Substitutions in a minibinder against a CENP-V/GFA domain protein

The target is a bacterial CENP-V/GFA domain-containing protein.

Target sequence: MKPSILPMTGKCRCGEVRFQITQSPLMTAACHCTGCQRMSGSAYSLTAMIPVDGFYVIEGDTVVGGLRGPQLHHNFCPSCMTWMFTRIEGVHTFVNVRPTLLEDANWFSPFIETMTVEKLDWATTPAKHSFQGFPAMDEMPDLIAEYAASS

Starting binder sequence: NLPEEVIALAERLLEAYDNGDPKEIRLLVDIFLMYLVMGDDIDEDDIPEEVKEFIRKYRERAEQ

This is the structural model for those sequences.
Amino acid sequence: MKPSILPMTGKCRCGEVRFQITQSPLMTAACHCTGCQRMSGSAYSLTAMIPVDGFYVIEGDTVVGGLRGPQLHHNFCPSCMTWMFTRIEGVHTFVNVRPTLLEDANWFSPFIETMTVEKLDWATTPAKHSFQGFPAMDEMPDLIAEYAASS
Amino acid sequence: NLPEEVIALAERLLEAYDNGDPKEIRLLVDIFLMYLVMGDDIDEDDIPEEVKEFIRKYRERAEQ
């Protein structure tokens, strides 16, 4: 459930935007909400929460799109419109990265799944913890610690 | 009514701040901000003023 090799590069579908992760995630997740379904064209979105000091755009520039209010900065390749990562206004500790863009995504498995209240009936994940909404806010630090302790 | 999750996180932020791990405080504040942004159901008027003030002061320090 952790990247076996760091640093690791990721790229958009066309290759014009490249990023690098240099640290393991704080958490991995699948989100079933209808916003994530629409953004991804899939049953759910996949997220690796990467420490901000472990994430770098190393080639190309992104554009912000998919807005739901002014604070969610979803970043896309301007040429191929691959959704690559999300920054949140005022959030300084992590970046939410699309893990399937990494050159090796086989390590990725969602540790938690969120918004199952909106999941497609057939959609399942191997997540250890399942939430109808989001984890309770006071539970999130403990989930992060549990993920960190897992192999 | 203010969501119980927001109240509980605010209480943990206040406790962690007093106990002095700056990295943990930053992470907890950022998780709280993520929940505020992602949650359509959270009414900002329902957030206790002391929680809002704590976050404002913490962010001002982080910028220095």
């Amino acid at each position: 459930m952790k990247p076996s090799i760091l640093p690791m590069t990721g790229k958009c579908r066309c290759g014009e935007v490249r990023f690098q992760i240099t640290q393991s995630p704080l958490m991995t997740a699948a989100c079933h909400c209808t916003g994530c379904q629409r953004m991804s064209g899939s049953a759910y979105s996949l997220t690796a929460m990467i420490p901000v000091d472990g994430f770098y755009v190393i080639e190309g520039d992104t554009v912000v799109g998919g807005l739901r209010g002014p604070q969610l900065h979803h970043n896309f390749c301007p040429s191929c419109m691959t959704w690559m990562f999300t920054r949140i206004e005022g959030v300084h500790t992590f970046v939410n990265v699309r893990p399937t863009l990494l050159e090796d995504a086989n390590w990725f498995s969602p540790f938690i799944e969120t918004m199952t209240v909106e999941k497609l009936d057939w959609a399942t994940t191997p997540a250890k913890h399942s939430f109808q909404g989001f984890p309770a806010m006071d539970e999130m630090p403990d989930l992060i610690a549990e993920y960190a302790a897992s192999s | 009514n203010l969501p119980e999750e927001v109240i509980a996180l605010a209480e943990r932020l206040l406790e962690a701040y007093d106990n002095g791990d700056p990295k943990e405080i930053r992470l907890l504040v950022d998780i709280f901000l993520m929940y505020l942004v992602m949650g359509d159901d959270i009414d900002e008027d329902d957030i206790p003023e002391e929680v809002k003030e704590f976050i404002r002061k913490y962010r001002e320090r982080a910028e220095q």

Every structure and effect described here comes from computer prediction, and none has been measured.

Q: What does L28V+D40E do to the starting binder?

A: The mutant is a poorer predicted binder. In the parent, Leu28 rests on target Pro141 and Asp40 forms a salt bridge with target Arg68. Valine shortens one side chain and glutamate lengthens the other, but the mutant has no reliable placement to show which matters. The parent is kept.

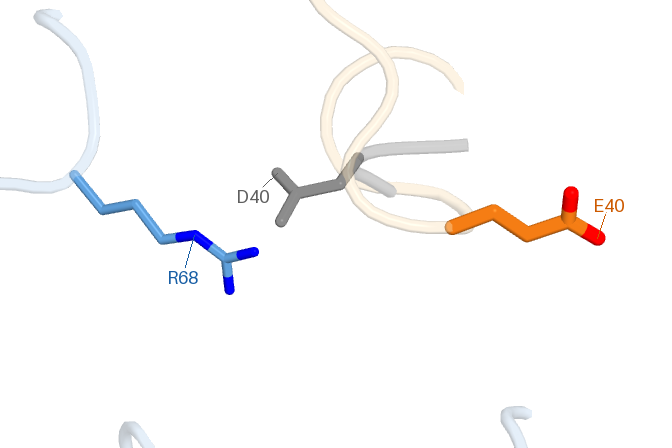
D40E near target Arg68, overlaid on the parent's pose, with the old side chain gray, the new one orange and target residues blue. Throughout, dashed lines are the polar contacts of just the one model drawn; only those that persist from model to model count as bonds in the text.

Q: How does L28A+M34E fare?

A: It is predicted to bind more weakly and is dropped. Binder Met34 lies against target Ile88 and Phe94, an oily surface likely to disfavor a charge, while alanine at 28 has less reach toward target Pro141. With the docking uncertain, both explanations are inferences.

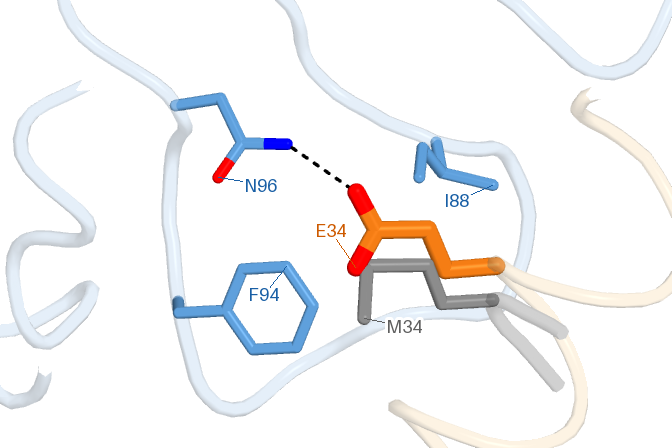
M34E with target Ile88, Phe94 and Asn96.

Q: What happens with R12H+Y35M?

A: Predicted binding is about the same, so the parent stays. Binder His12 loses arginine's salt bridge to target Asp142 and its contacts with Asp138 and Pro141. Binder Met35 gives up tyrosine's hydrogen bond to the target Pro135 backbone but nestles against Phe134, Pro135, Met137 and Met140. Binder Ile31 also gains target Met49 and Phe94, so added packing may offset the polar losses.

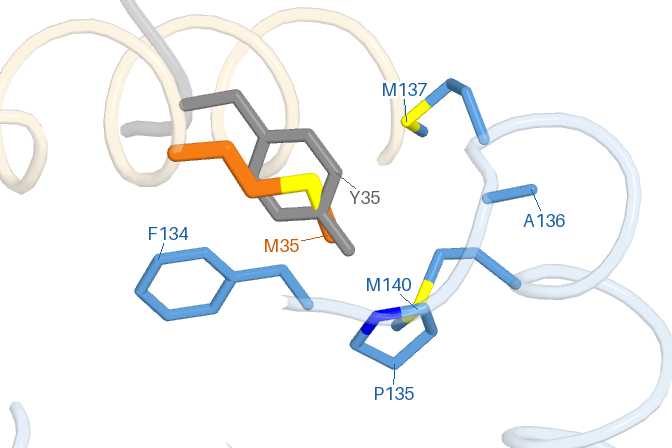
Y35M among target Phe134, Pro135, Ala136, Met137 and Met140.

Q: And R26N+D30R+D40Y?

A: This mutant is expected to be a weaker binder and is set aside. Binder Arg26 only grazes target Thr93, but Asp30 hydrogen-bonds to Thr93 and the backbone at His92 and Thr93, where a long, positive arginine may not fit. Tyrosine at binder position 40 also cannot form the salt bridge to target Arg68. No dependable pose separates these possibilities.

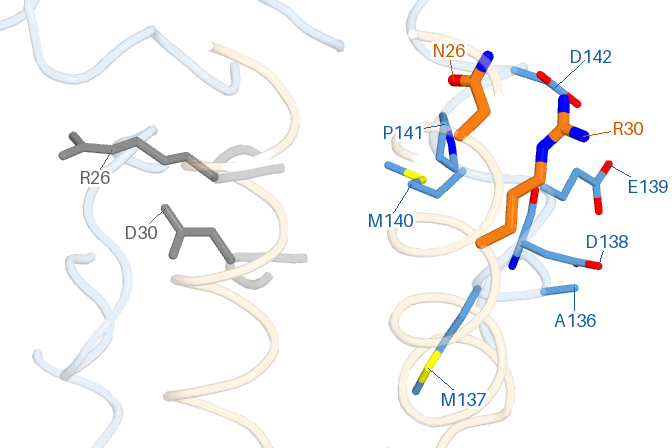
D30R and R26N overlaid on the parent's pose, with target Ala136 through Asp142 drawn.

Q: What is the effect of D30E+I31K?

A: The pair is predicted to diminish binding, leaving the parent in place. Glutamate lengthens a side chain already close against target Val91 and Thr93, and lysine brings a charge to where binder Ile31 meets target Met140. Either could be costly, though the new contacts cannot be modelled with confidence.

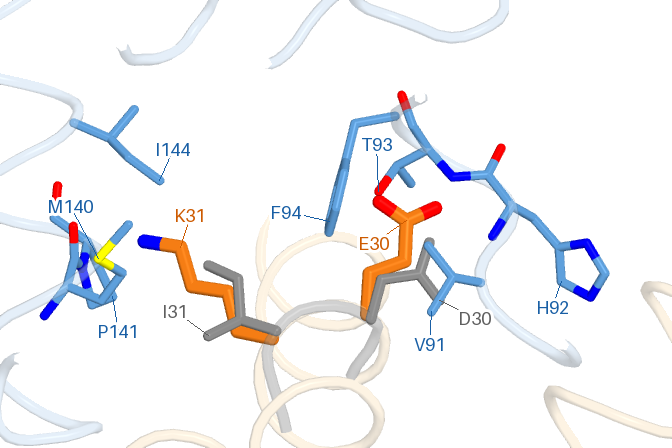
D30E and I31K overlaid on the parent's pose, near target Val91, Thr93, Phe94 and Met140.

Q: What does Y35E do alone?

A: It is predicted to be harmless, though no improvement, and is not adopted. Binder Glu35 still touches target Phe134 but loses Met137 and the Pro135 hydrogen bond. The binder's Glu5 and Arg12 shed contacts too, while its Leu27 gains target Leu26 and its Ile31 gains Met49 and Phe94. The interface seems able to resettle without the tyrosine.

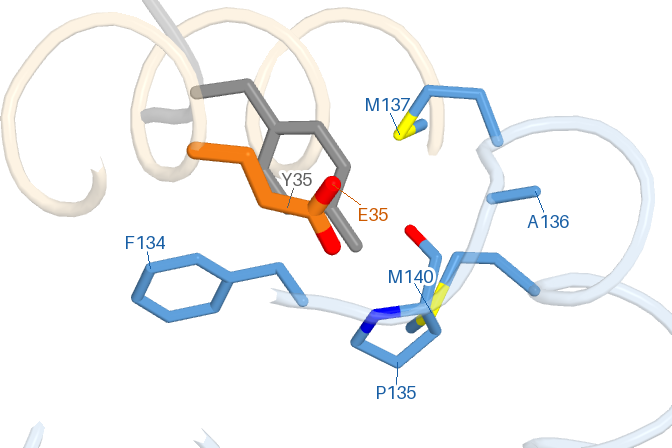
Y35E beside target Phe134, Pro135, Met137 and Met140.

Q: How about L27K+F32M?

A: Weaker binding is predicted, and neither substitution is kept. Binder Leu27 brushes target Leu26, Thr93, Phe94 and Ile144, a mostly nonpolar setting that probably suits lysine poorly. Binder Phe32 covers target Met137, and methionine lacks its broad ring. The mutant's own arrangement is unresolved.

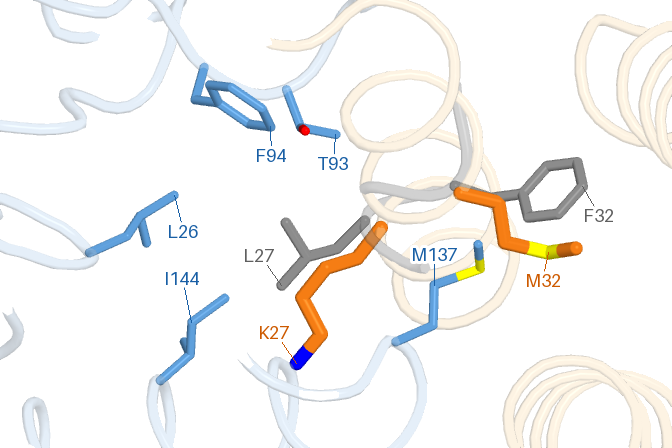
L27K and F32M with target Leu26, Thr93, Phe94, Met137 and Ile144.

Q: Where does L27Y+R59Y lead?

A: It gives a poorer predicted binder, so the parent stands. Both original residues touch the target lightly, Leu27 near its Phe94 and Ile144 and Arg59 at its Gly90. Tyrosine may be too bulky at either site, but the contacts offer no firm explanation because the docking is unreliable.

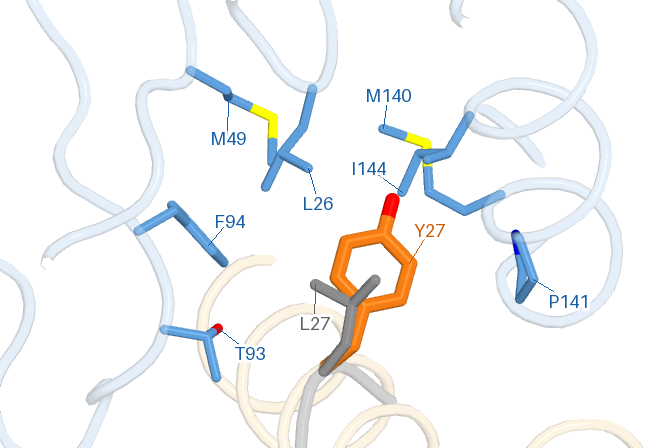
L27Y overlaid on the parent's pose, among target Leu26, Met49, Phe94 and Ile144.

Q: What comes of E5A+D30G?

A: The mutant is predicted to bind more tightly and becomes the parent. Binder Ala5 loses glutamate's contact with target Ala136, and Gly30 gives up aspartate's hydrogen bonds. Yet binder Leu27, Ile31 and Tyr35 gain packing on target Ile144, Pro141 and Ala136, respectively. Smaller, uncharged residues may let the binder seat better, although neither substitution is tested alone.

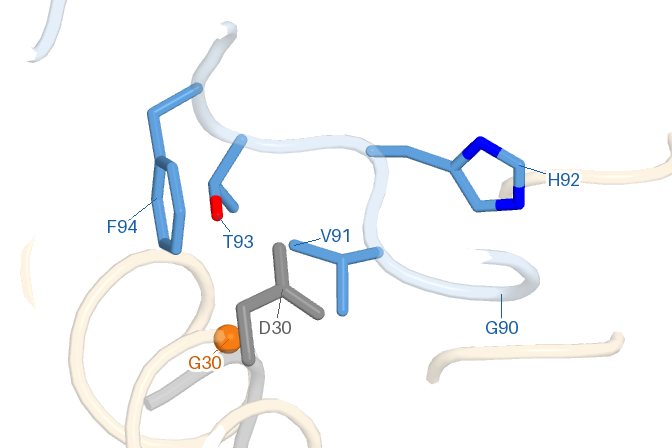
D30G facing target Gly90 through Phe94.

Q: What does I25A+G30S+L33V do to this parent?

A: Together they are predicted to boost binding, and all three are carried forward. Binder Ser30 restores a hydrogen bond to target Thr93 with a small, neutral side chain that also suits a helix better than glycine. Binder Val33 keeps leucine's contact with target Val91 and adds Gly90. Position 25 has no lasting target contact before or after, and the credit cannot be divided.

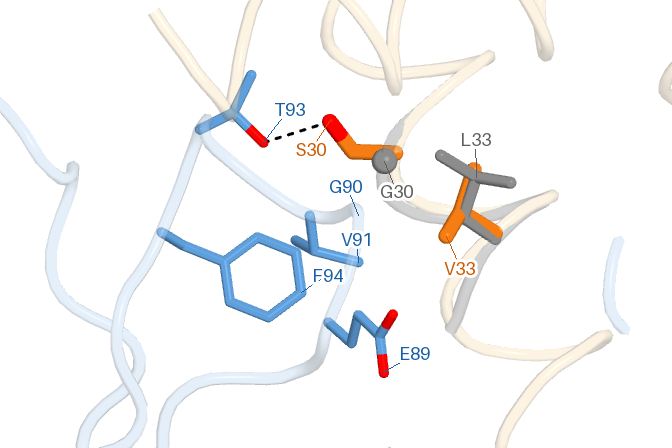
G30S and L33V alongside target Gly90, Val91, Thr93 and Phe94.

Q: How does L9Y+M34D compare?

A: It is expected to be a much weaker binder and is discarded. Binder Leu9 fits against target Met137, Asp138 and Pro141, where tyrosine could crowd. Aspartate at 34, like the earlier glutamate, would bring a charge to target Ile88 and Phe94. No trustworthy pose emerges to confirm either idea.

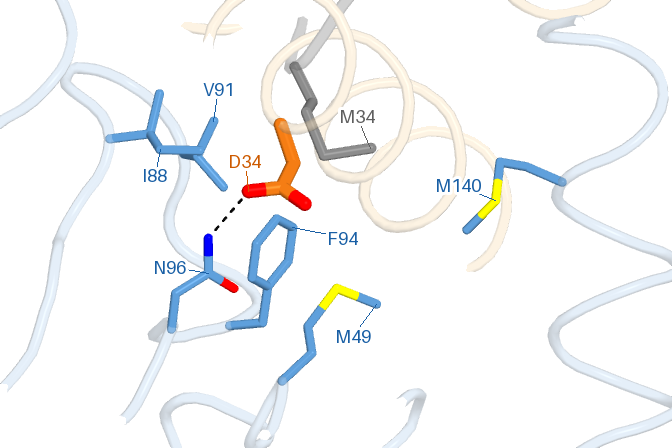
M34D near target Met49, Ile88, Val91 and Phe94.

Q: What about L9A+V33I+R59L?

A: Predicted binding falls sharply, and the parent is retained. Alanine would remove much of binder Leu9's packing on target Met137 and Pro141, while isoleucine adds bulk against target Gly90 and Val91. Binder Arg59 has no persistent target contact to lose here. The mutant cannot be placed reliably, so the cause stays open.

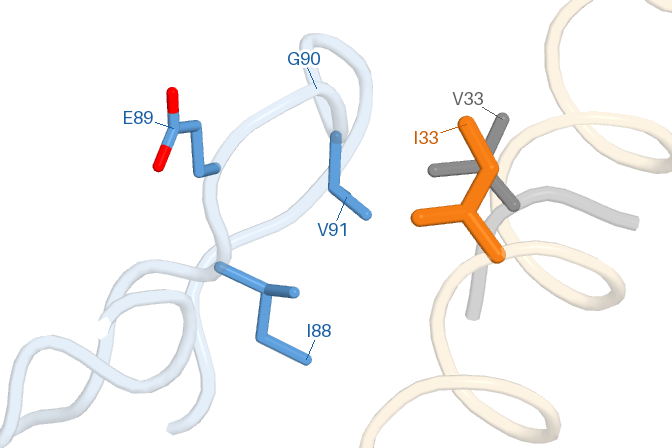
V33I next to target Ile88, Glu89, Gly90 and Val91.

Q: What happens with F32K+V33I?

A: The combination is predicted to be very harmful and is rejected, with no settled pose. Lysine replaces the binder's aromatic cover for target Met137 with a flexible, charged chain. Isoleucine at 33 is shared with the previous mutant, but leucine once fitted there, so size alone is a doubtful explanation.

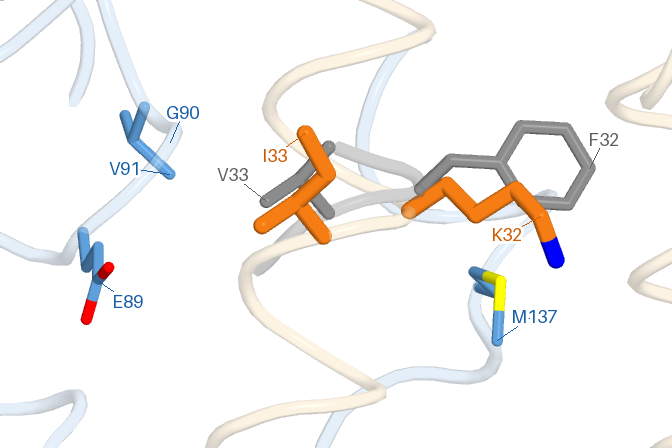
V33I and F32K with target Gly90, Val91 and Met137.

Q: How does L9V+Y35H+R59S turn out?

A: It is a far poorer predicted binder, and the parent is unchanged. Valine may fall short of binder Leu9's target partners, and histidine may lose Tyr35's hydrogen bond to target Pro135. Since position 35 tolerated other residues earlier and Arg59 makes no stable target contact, position 9 is the likelier cause, though no clear pose supports this.

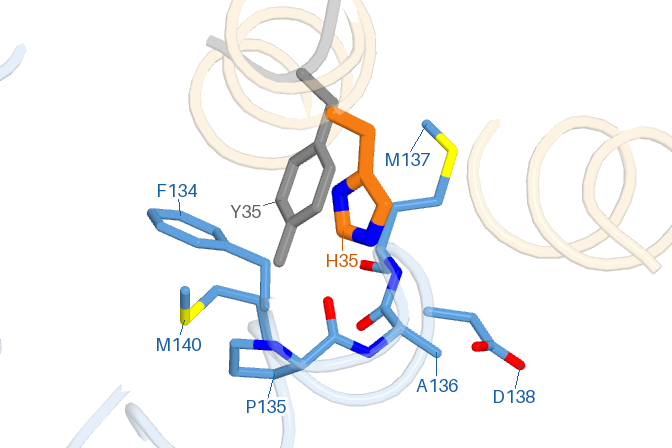
Y35H overlaid on the parent's pose, near target Phe134, Pro135, Ala136 and Met137.

Q: What does R59Q do by itself?

A: It is predicted to be helpful, and the mutant takes over as parent. Where arginine made no consistent contact, binder Gln59 in the third helix leans on target Gly90 and hydrogen-bonds to its backbone. The shorter, neutral amide apparently suits this loop, even though binder Tyr58 lets go of target His92 and Ala5 loses packing on target Asp138.

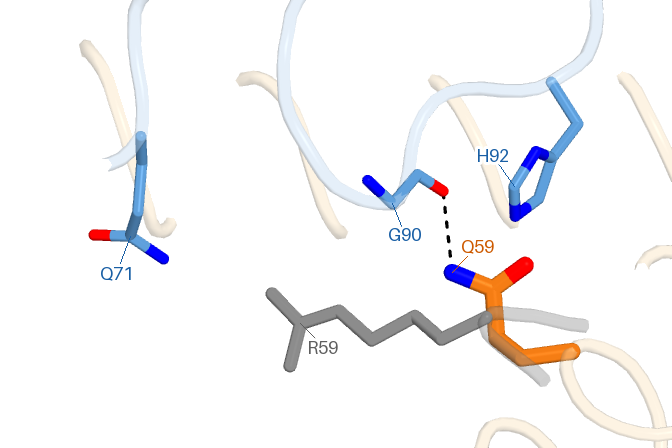
R59Q with target Gln71, Gly90 and His92.

Q: And L9I+S30Y?

A: This mutant is predicted to bind far more weakly and is not kept. Binder Ser30 tucks against target Val91, Thr93 and Phe94, probably leaving little room for a ring. Isoleucine also changes the shape that binder position 9 presents to target Met137 and Pro141. Neither effect can be isolated, and the docking is uncertain.

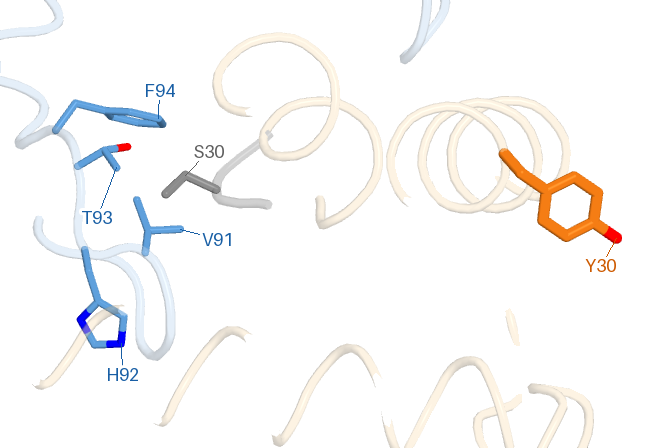
S30Y overlaid on the parent's pose, against target Val91 through Phe94.

Q: What results from A5G+G39N?

A: The mutant is expected to be a stronger binder, and both substitutions are kept. Binder Asn39 reaches target Phe134, which glycine did not. Binder Gly5 only skims the target, but neighboring Glu4 now contacts target Ala136 and forms a backbone-to-backbone hydrogen bond with Met137, perhaps thanks to glycine's flexibility. Some packing is lost, between binder Gln59 and target Gly90 and between binder Ala62 and target His92.

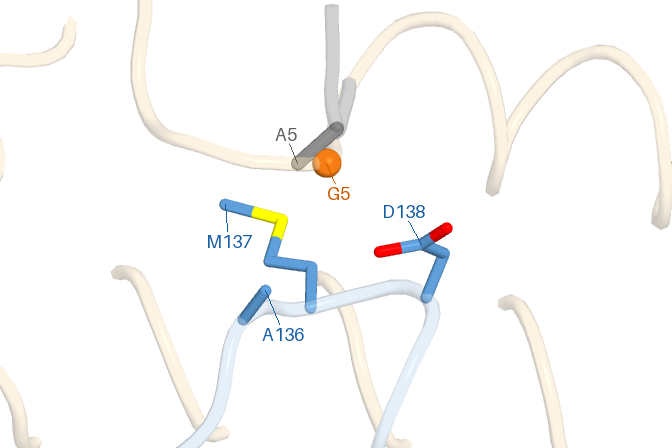
A5G near target Ala136, Met137 and Asp138.

Q: Which design is best overall?

A: This last mutant, carrying E5G+I25A+D30S+L33V+G39N+R59Q relative to the start. It is a far better predicted binder than the starting design, with a confidently modelled interface.

Final binder sequence: NLPEGVIALAERLLEAYDNGDPKEARLLVSIFVMYLVMNDDIDEDDIPEEVKEFIRKYQERAEQ

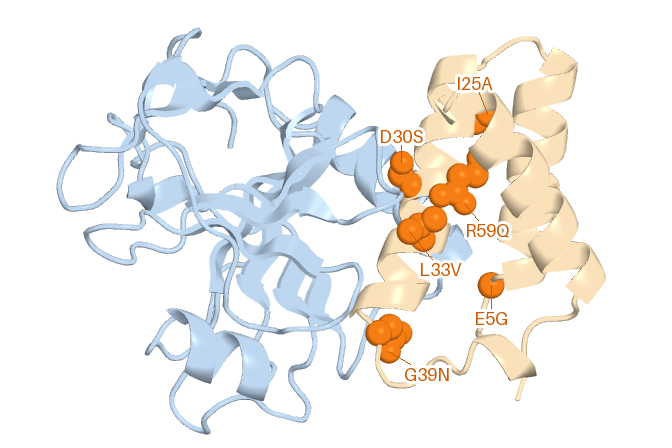
The final complex, with the target pale blue, the binder pale orange and side chains that differ from the start as orange spheres.

Q: What does this target want from a binder?

A: The predictions favor a largely nonpolar face on the binder's second helix. Its Leu27, Leu28, Ile31 and Phe32 cover target Phe94, Met137, Met140, Pro141 and Ile144, while its Met34, Val37 and Met38 gather around target Ile88. From the first helix, Leu9 packs on target Met137 and Pro141, and Arg12 pairs with target Asp142. Binder Tyr35 spans target Phe134 to Met137, although mutants lacking it or Arg12 can hold level.

Along the target's Gly90 to Phe94 stretch, the predictions favor modest, uncharged binder residues: Ser30 and Gln59 for hydrogen bonds and Val33 for packing. In the binder's loops, Gly5 and Asn39 are favored as a pair.

The changes to avoid are charges at binder positions 27, 31, 32 and 34, long or bulky residues at 30, isoleucine at 33, and replacements for Leu9, Leu28 or Asp40. These all appear only in combination with other substitutions, so each warning is an inference.